# Fitting a minibinder to an SCP2 domain

Our starting design is a helical minibinder of 82 residues that lays its first and third helices against an SCP2 domain-containing protein from Alphaproteobacteria. All structures and all effects on binding here are computed, not measured.

The target sequence: MADLASLVEAIRDRAEALSELGYKVRFDLSDTGEAILLDATGGSVEVGEGTGEADAVLKLSTDTLDKLISGRIGPMMAFSTGRLKVEGSQGVALKLAGLLDKD

The starting binder: SALERRENELFDRLRVAFGAMLRTVQAAIEAGESTDAEGVEAAKEKIRKEFLEAYRELKVLIADDPELSDFIDEMRRKLFAM

Let's begin with the binder's first helix. E4 makes a hydrogen bond to target S89, and N8 hydrogen-bonds to the backbone of target G88 and Q90. Further along, F11 rests against target Q90 and L94, R15 against target F79, and F18 against target S80.

From a binder loop, D65 forms a salt bridge with target K95. Then comes the third helix, where L68 meets target G91 and L94, and F71 covers a hydrophobic patch made of target P75, M76, F79 and L94. Binder E74, M75 and K78 gather around target M76, with M75 also reaching target F79.

Each trial makes replacements in the best binder so far, which we call the baseline, and is compared with it.

## Trial 1: F18L

We start with F18L, in the first helix, and it is predicted to bind worse. Leucine still lies against target S80, as phenylalanine does, so the contacts alone don't explain the drop. Perhaps the broad ring covers this surface better than a smaller, branched side chain. We keep F18.

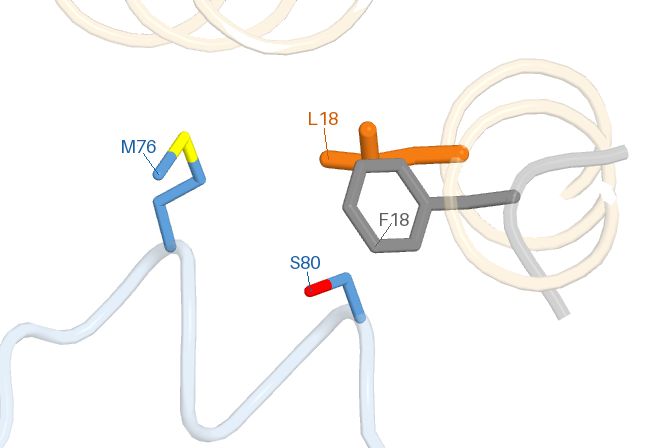
F18L beside target M76 and S80, with the old side chain in gray, the new one in orange and target residues in blue. Each close-up shows one of several predicted models, with close polar atoms joined by dashes; some don't hold up in repeat predictions, and the text doesn't count them.

## Trial 2: E50D+F71W

E50D+F71W is expected to reduce affinity. The variant cannot be placed reliably on the target, so we reason from the old contacts. Binder E50, in the second helix, has no stable contact, whereas F71 occupies the hydrophobic patch. Tryptophan may be too bulky there, although the pair doesn't isolate it. The baseline stands.

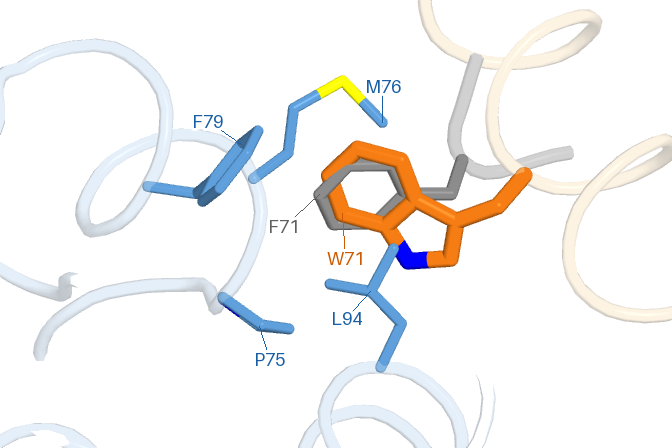
F71W with target P75, M76, F79 and L94.

## Trial 3: L22I

L22I is predicted to be harmless, but brings no gain. This first-helix leucine only grazes target S80 and T81, and isoleucine grazes just T81. With so light a touch, moving the branch of a hydrophobic side chain probably matters little. We stay with leucine.

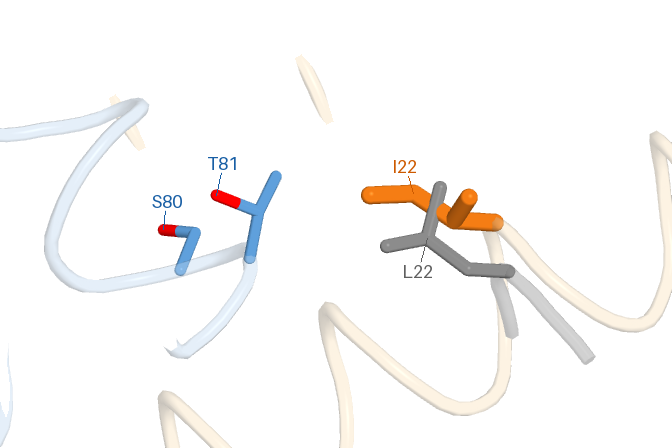
L22I near target S80 and T81.

## Trial 4: N8L

With N8L, the design is predicted to bind far worse, and it has no dependable docked position. Think about what asparagine offers from the first helix: an amide that hydrogen-bonds to the backbone of target G88 and Q90. Leucine is similar in size, but its side chain cannot make those bonds. It likely leaves the backbone groups without a partner, so N8 stays.

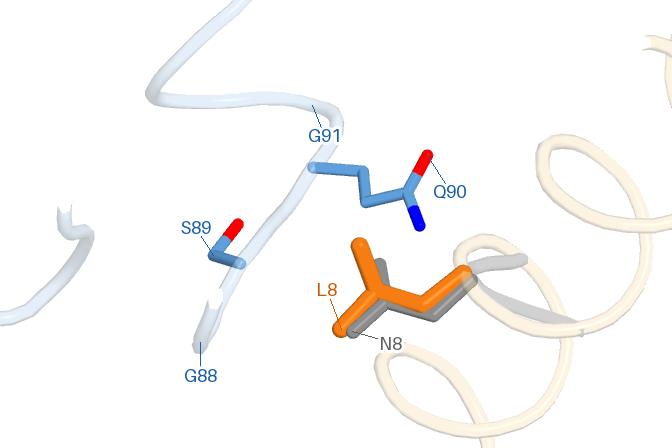
N8L, with the variant overlaid on the earlier design's pose, beside target G88, S89, Q90 and G91.

## Trial 5: F18L+L68M

F18L+L68M is expected to reduce affinity sharply, leaving the binding geometry uncertain. F18L alone gives a milder setback, which suggests that L68M adds harm in this combination. Binder L68 sits against target G91 and L94. Glycine lets a neighbor come close to the helix backbone, and branched leucine may fit there better than long, flexible methionine. We keep neither replacement.

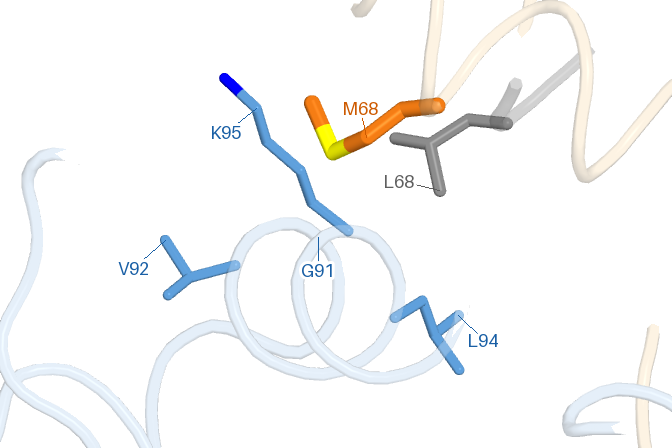
L68M with target G91, V92, L94 and K95.

## Trial 6: E67D

E67D leaves predicted binding about the same. In the third helix, glutamate only brushes target K95 and K102, and the shorter aspartate makes no lasting contact. An acid near lysines looks attractive, but this one seems to contribute little. The baseline is unchanged.

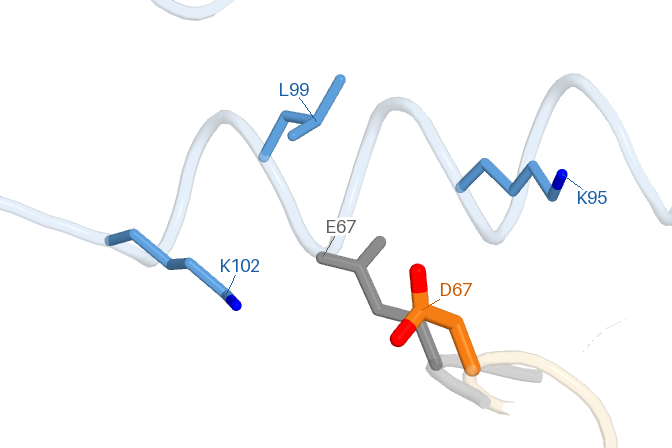
E67D near target K95, L99 and K102.

## Trial 7: D12R+E67F

D12R+E67F is expected to enhance affinity. In the first helix, D12 skims target Q90, while the new arginine finds no regular partner. At binder position 67, the glutamate's faint contacts give way to a ring lying against target L94, K95 and G98.

Covering this stretch of helix, including the hydrocarbon part of the lysine, is a plausible source of the gain, though we cannot separate it from the charge reversal at position 12. Both replacements enter the baseline.

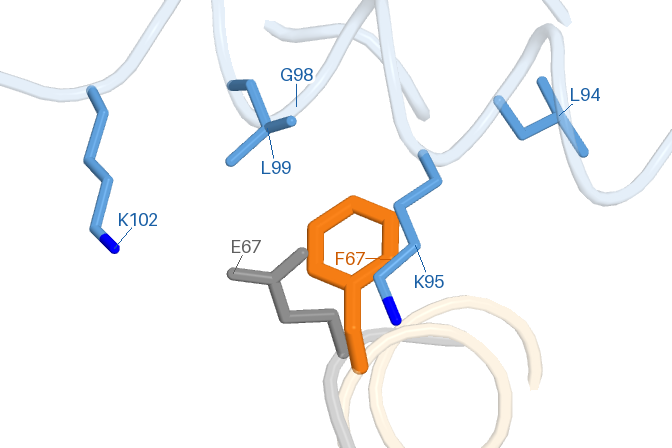
E67F with target L94, K95, G98, L99 and K102.

## Trial 8: F18Q+L22R

F18Q+L22R is predicted to be very harmful, and no trustworthy arrangement of the complex emerges. In the baseline, binder F18 meets target S80, and L22, a helical turn away, lightly touches target T81. Making one polar and the other charged probably raises the cost of shedding water from this face. We can't apportion the loss, and both are dropped.

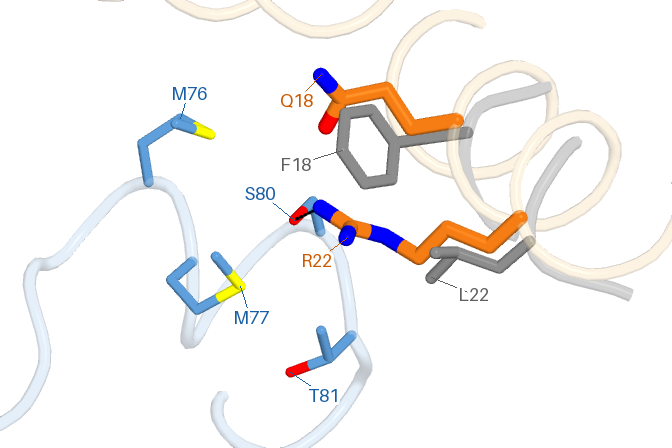
F18Q+L22R with target M76, M77, S80 and T81.

## Trial 9: K78T

K78T is predicted to bind better. In the current baseline, this third-helix lysine lies against target M76 and M77, while threonine meets only M76. So wider contact isn't always an advantage. A short, neutral side chain may suit these methionines better than a long, charged one. T78 is carried forward.

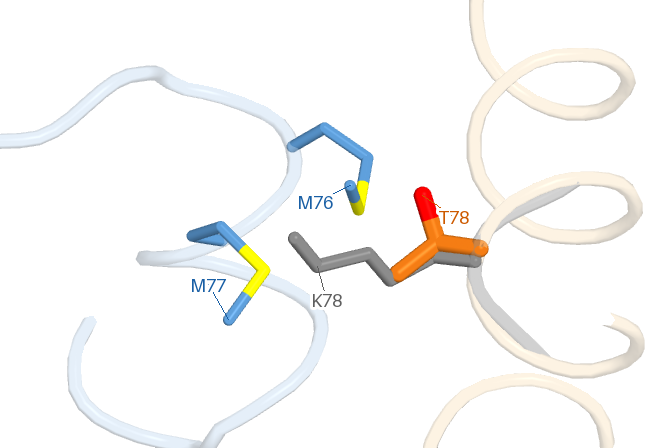
K78T beside target M76 and M77.

## Trial 10: R15G+A42E

The pair R15G+A42E is expected to reduce affinity. Binder R15 leans on target F79 and S80, and glycine gives up that contact, although binder L22 now settles against target T81. Position 42, in the binder's second helix, has no persistent contact before or after. Losing the arginine may be the cost, but an indirect effect of A42E is also possible. Neither is kept.

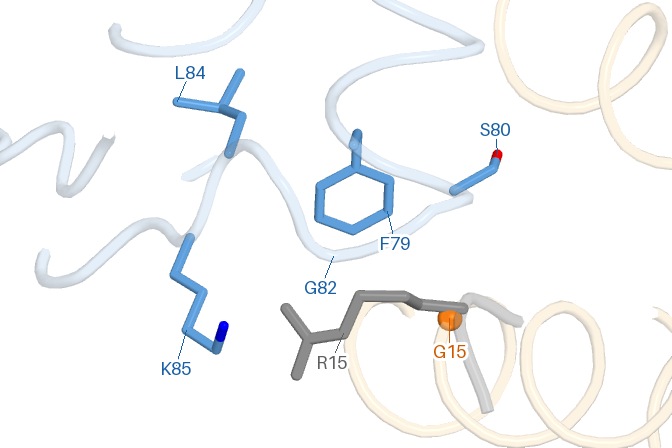
R15G with target F79, S80, G82, L84 and K85.

## Trial 11: R15G+D70K

R15G+D70K is predicted to bind worse. Glycine keeps only a glancing contact with target F79 and S80, and binder L22 again gains target T81. At position 70, in the binder's third helix, neither aspartate nor lysine engages the target consistently. The shared glycine is the natural suspect on this baseline, though the charge reversal could matter too. The baseline holds.

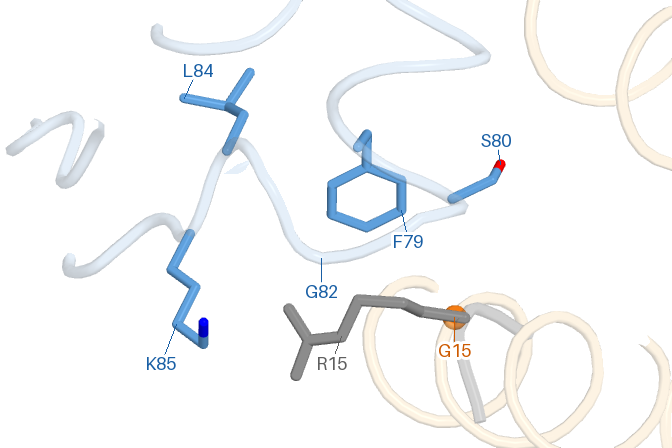
R15G near target F79, S80, G82, L84 and K85.

## Trial 12: R15G+F18L

R15G+F18L is predicted to be harmful. Glycine scarcely reaches target F79 and S80. Binder F18 by now spans target M76, M77 and S80, and leucine lets go of M77, which binder L22 picks up. Elsewhere, binder F71 and M75 lose target F79, and E4 no longer rests against target S89. Shrinking side chains on adjacent turns may shift how the whole binder sits. We discard both replacements.

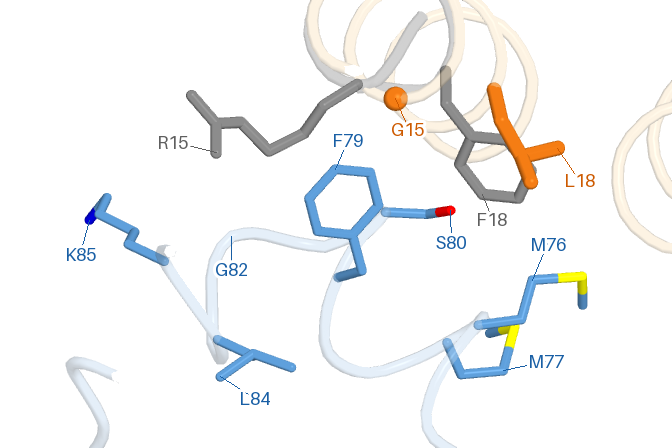
R15G+F18L with target M76, M77, F79, S80, G82, L84 and K85.

## Trial 13: D36N

D36N is expected to leave affinity essentially unchanged. The position lies in a binder loop away from the target, and neither the acid nor the amide makes a stable contact. That presumably makes its charge unimportant, and we retain D36.

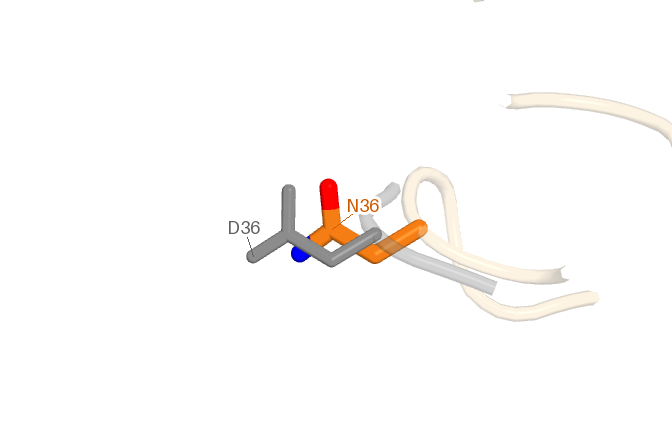
D36N, with no target residue close enough to draw.

## Trial 14: L22F+F67V

With L22F+F67V, the design is predicted to bind worse. The new ring at binder position 22 loses even leucine's slight contact with target T81. Valine at position 67 keeps target K95 and G98 but no longer reaches L94.

Around them, binder D65 gains a salt bridge to target K95 and L68 comes against that lysine, while binder F11 and M75 lose target F79. Reduced hydrophobic coverage may outweigh the gains, and either replacement could be responsible. Neither goes forward.

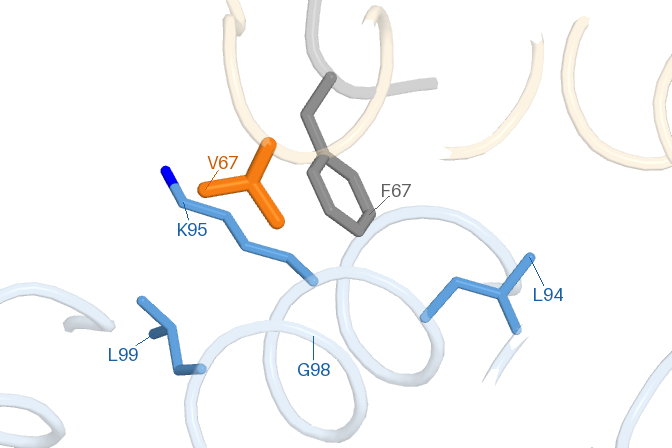
F67V with target L94, K95, G98 and L99.

## Trial 15: F67I+M75S

F67I+M75S is predicted to be helpful. Both sit in the third helix. Where phenylalanine meets target L94, K95 and G98, isoleucine meets K95 and L99. Serine at binder position 75 holds on to target M76 and gives up F79.

The changes spread. Binder F11 gains target G91, L22 gains target M77, and D65 comes up against target K95. Meanwhile binder F11 and F71 leave target F79, and E74 leaves target M76. The binder seems to settle into a fit that depends less on target F79. We can't credit either replacement alone, and both join the baseline.

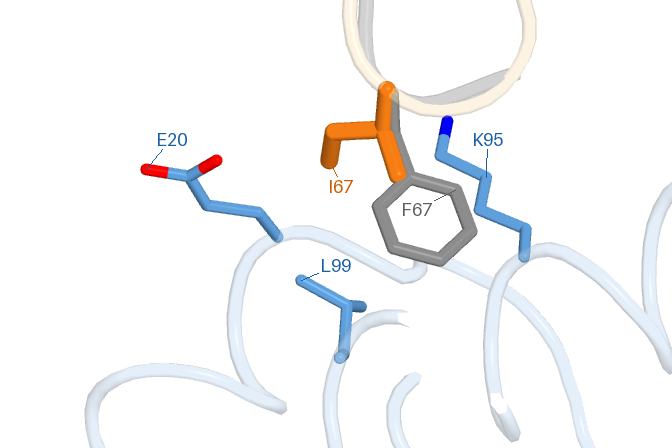
F67I, with the old binder overlaid on the new pose, shown with target E20, K95 and L99.

## Trial 16: R15G

R15G on its own is expected to enhance affinity. Arginine's contact with target F79 and S80 gives way to a faint touch on M76, F79 and S80. Binder E4 also stops resting against target S89, and L68 against target L94, so the contacts offer no clear explanation.

Recall that this replacement is part of three pairs predicted to bind worse. Perhaps the arginine becomes dispensable, or even a hindrance, once the binder relies less on target F79. Or perhaps the partner replacements account for those losses. These trials can't distinguish the two. We keep G15.

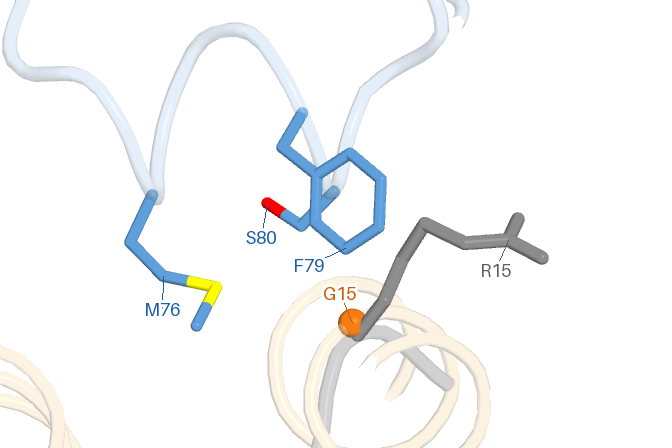
R15G beside target M76, F79 and S80.

## What this target wants from a binder

The best design overall is D12R+R15G+E67I+M75S+K78T, written relative to the start. It is predicted to bind far better than the starting design, and its interface is modelled with confidence.

The final binder: SALERRENELFRRLGVAFGAMLRTVQAAIEAGESTDAEGVEAAKEKIRKEFLEAYRELKVLIADDPILSDFIDESRRTLFAM

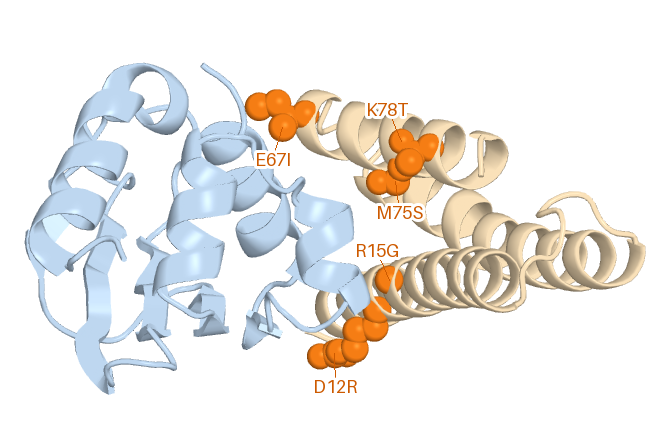
The final complex, with the target in pale blue, the binder in pale orange and side chains that differ from the start as orange spheres.

The predictions favor a largely hydrophobic face with well-placed polar anchors. Binder N8 supplies an amide for the backbone of target G88 and Q90, and D65 supplies an acid for target K95. Aromatic rings do much of the covering: F11 on target Q90, G91 and L94, F18 on target M76 and S80, and F71 on target P75, M76 and L94. For F11 and D65, which are never replaced, the evidence is their contacts alone.

Branched hydrophobic side chains complete the face, with L22 on target M77, I67 on target K95, and L68 on target G91 and K95. At position 67, phenylalanine and isoleucine each belong to a favored pair and valine to a disfavored one. Near target M76, the predictions favor compact residues: threonine at binder position 78, serine at 75 alongside I67, and, in that setting, glycine at 15.

They argue against leucine at binder position 8 or 18. Less directly, since the evidence comes from pairs, they also disfavor tryptophan at 71, methionine at 68, and making 18 and 22 polar together. And as R15G shows, a replacement needs to be judged in the design that will carry it.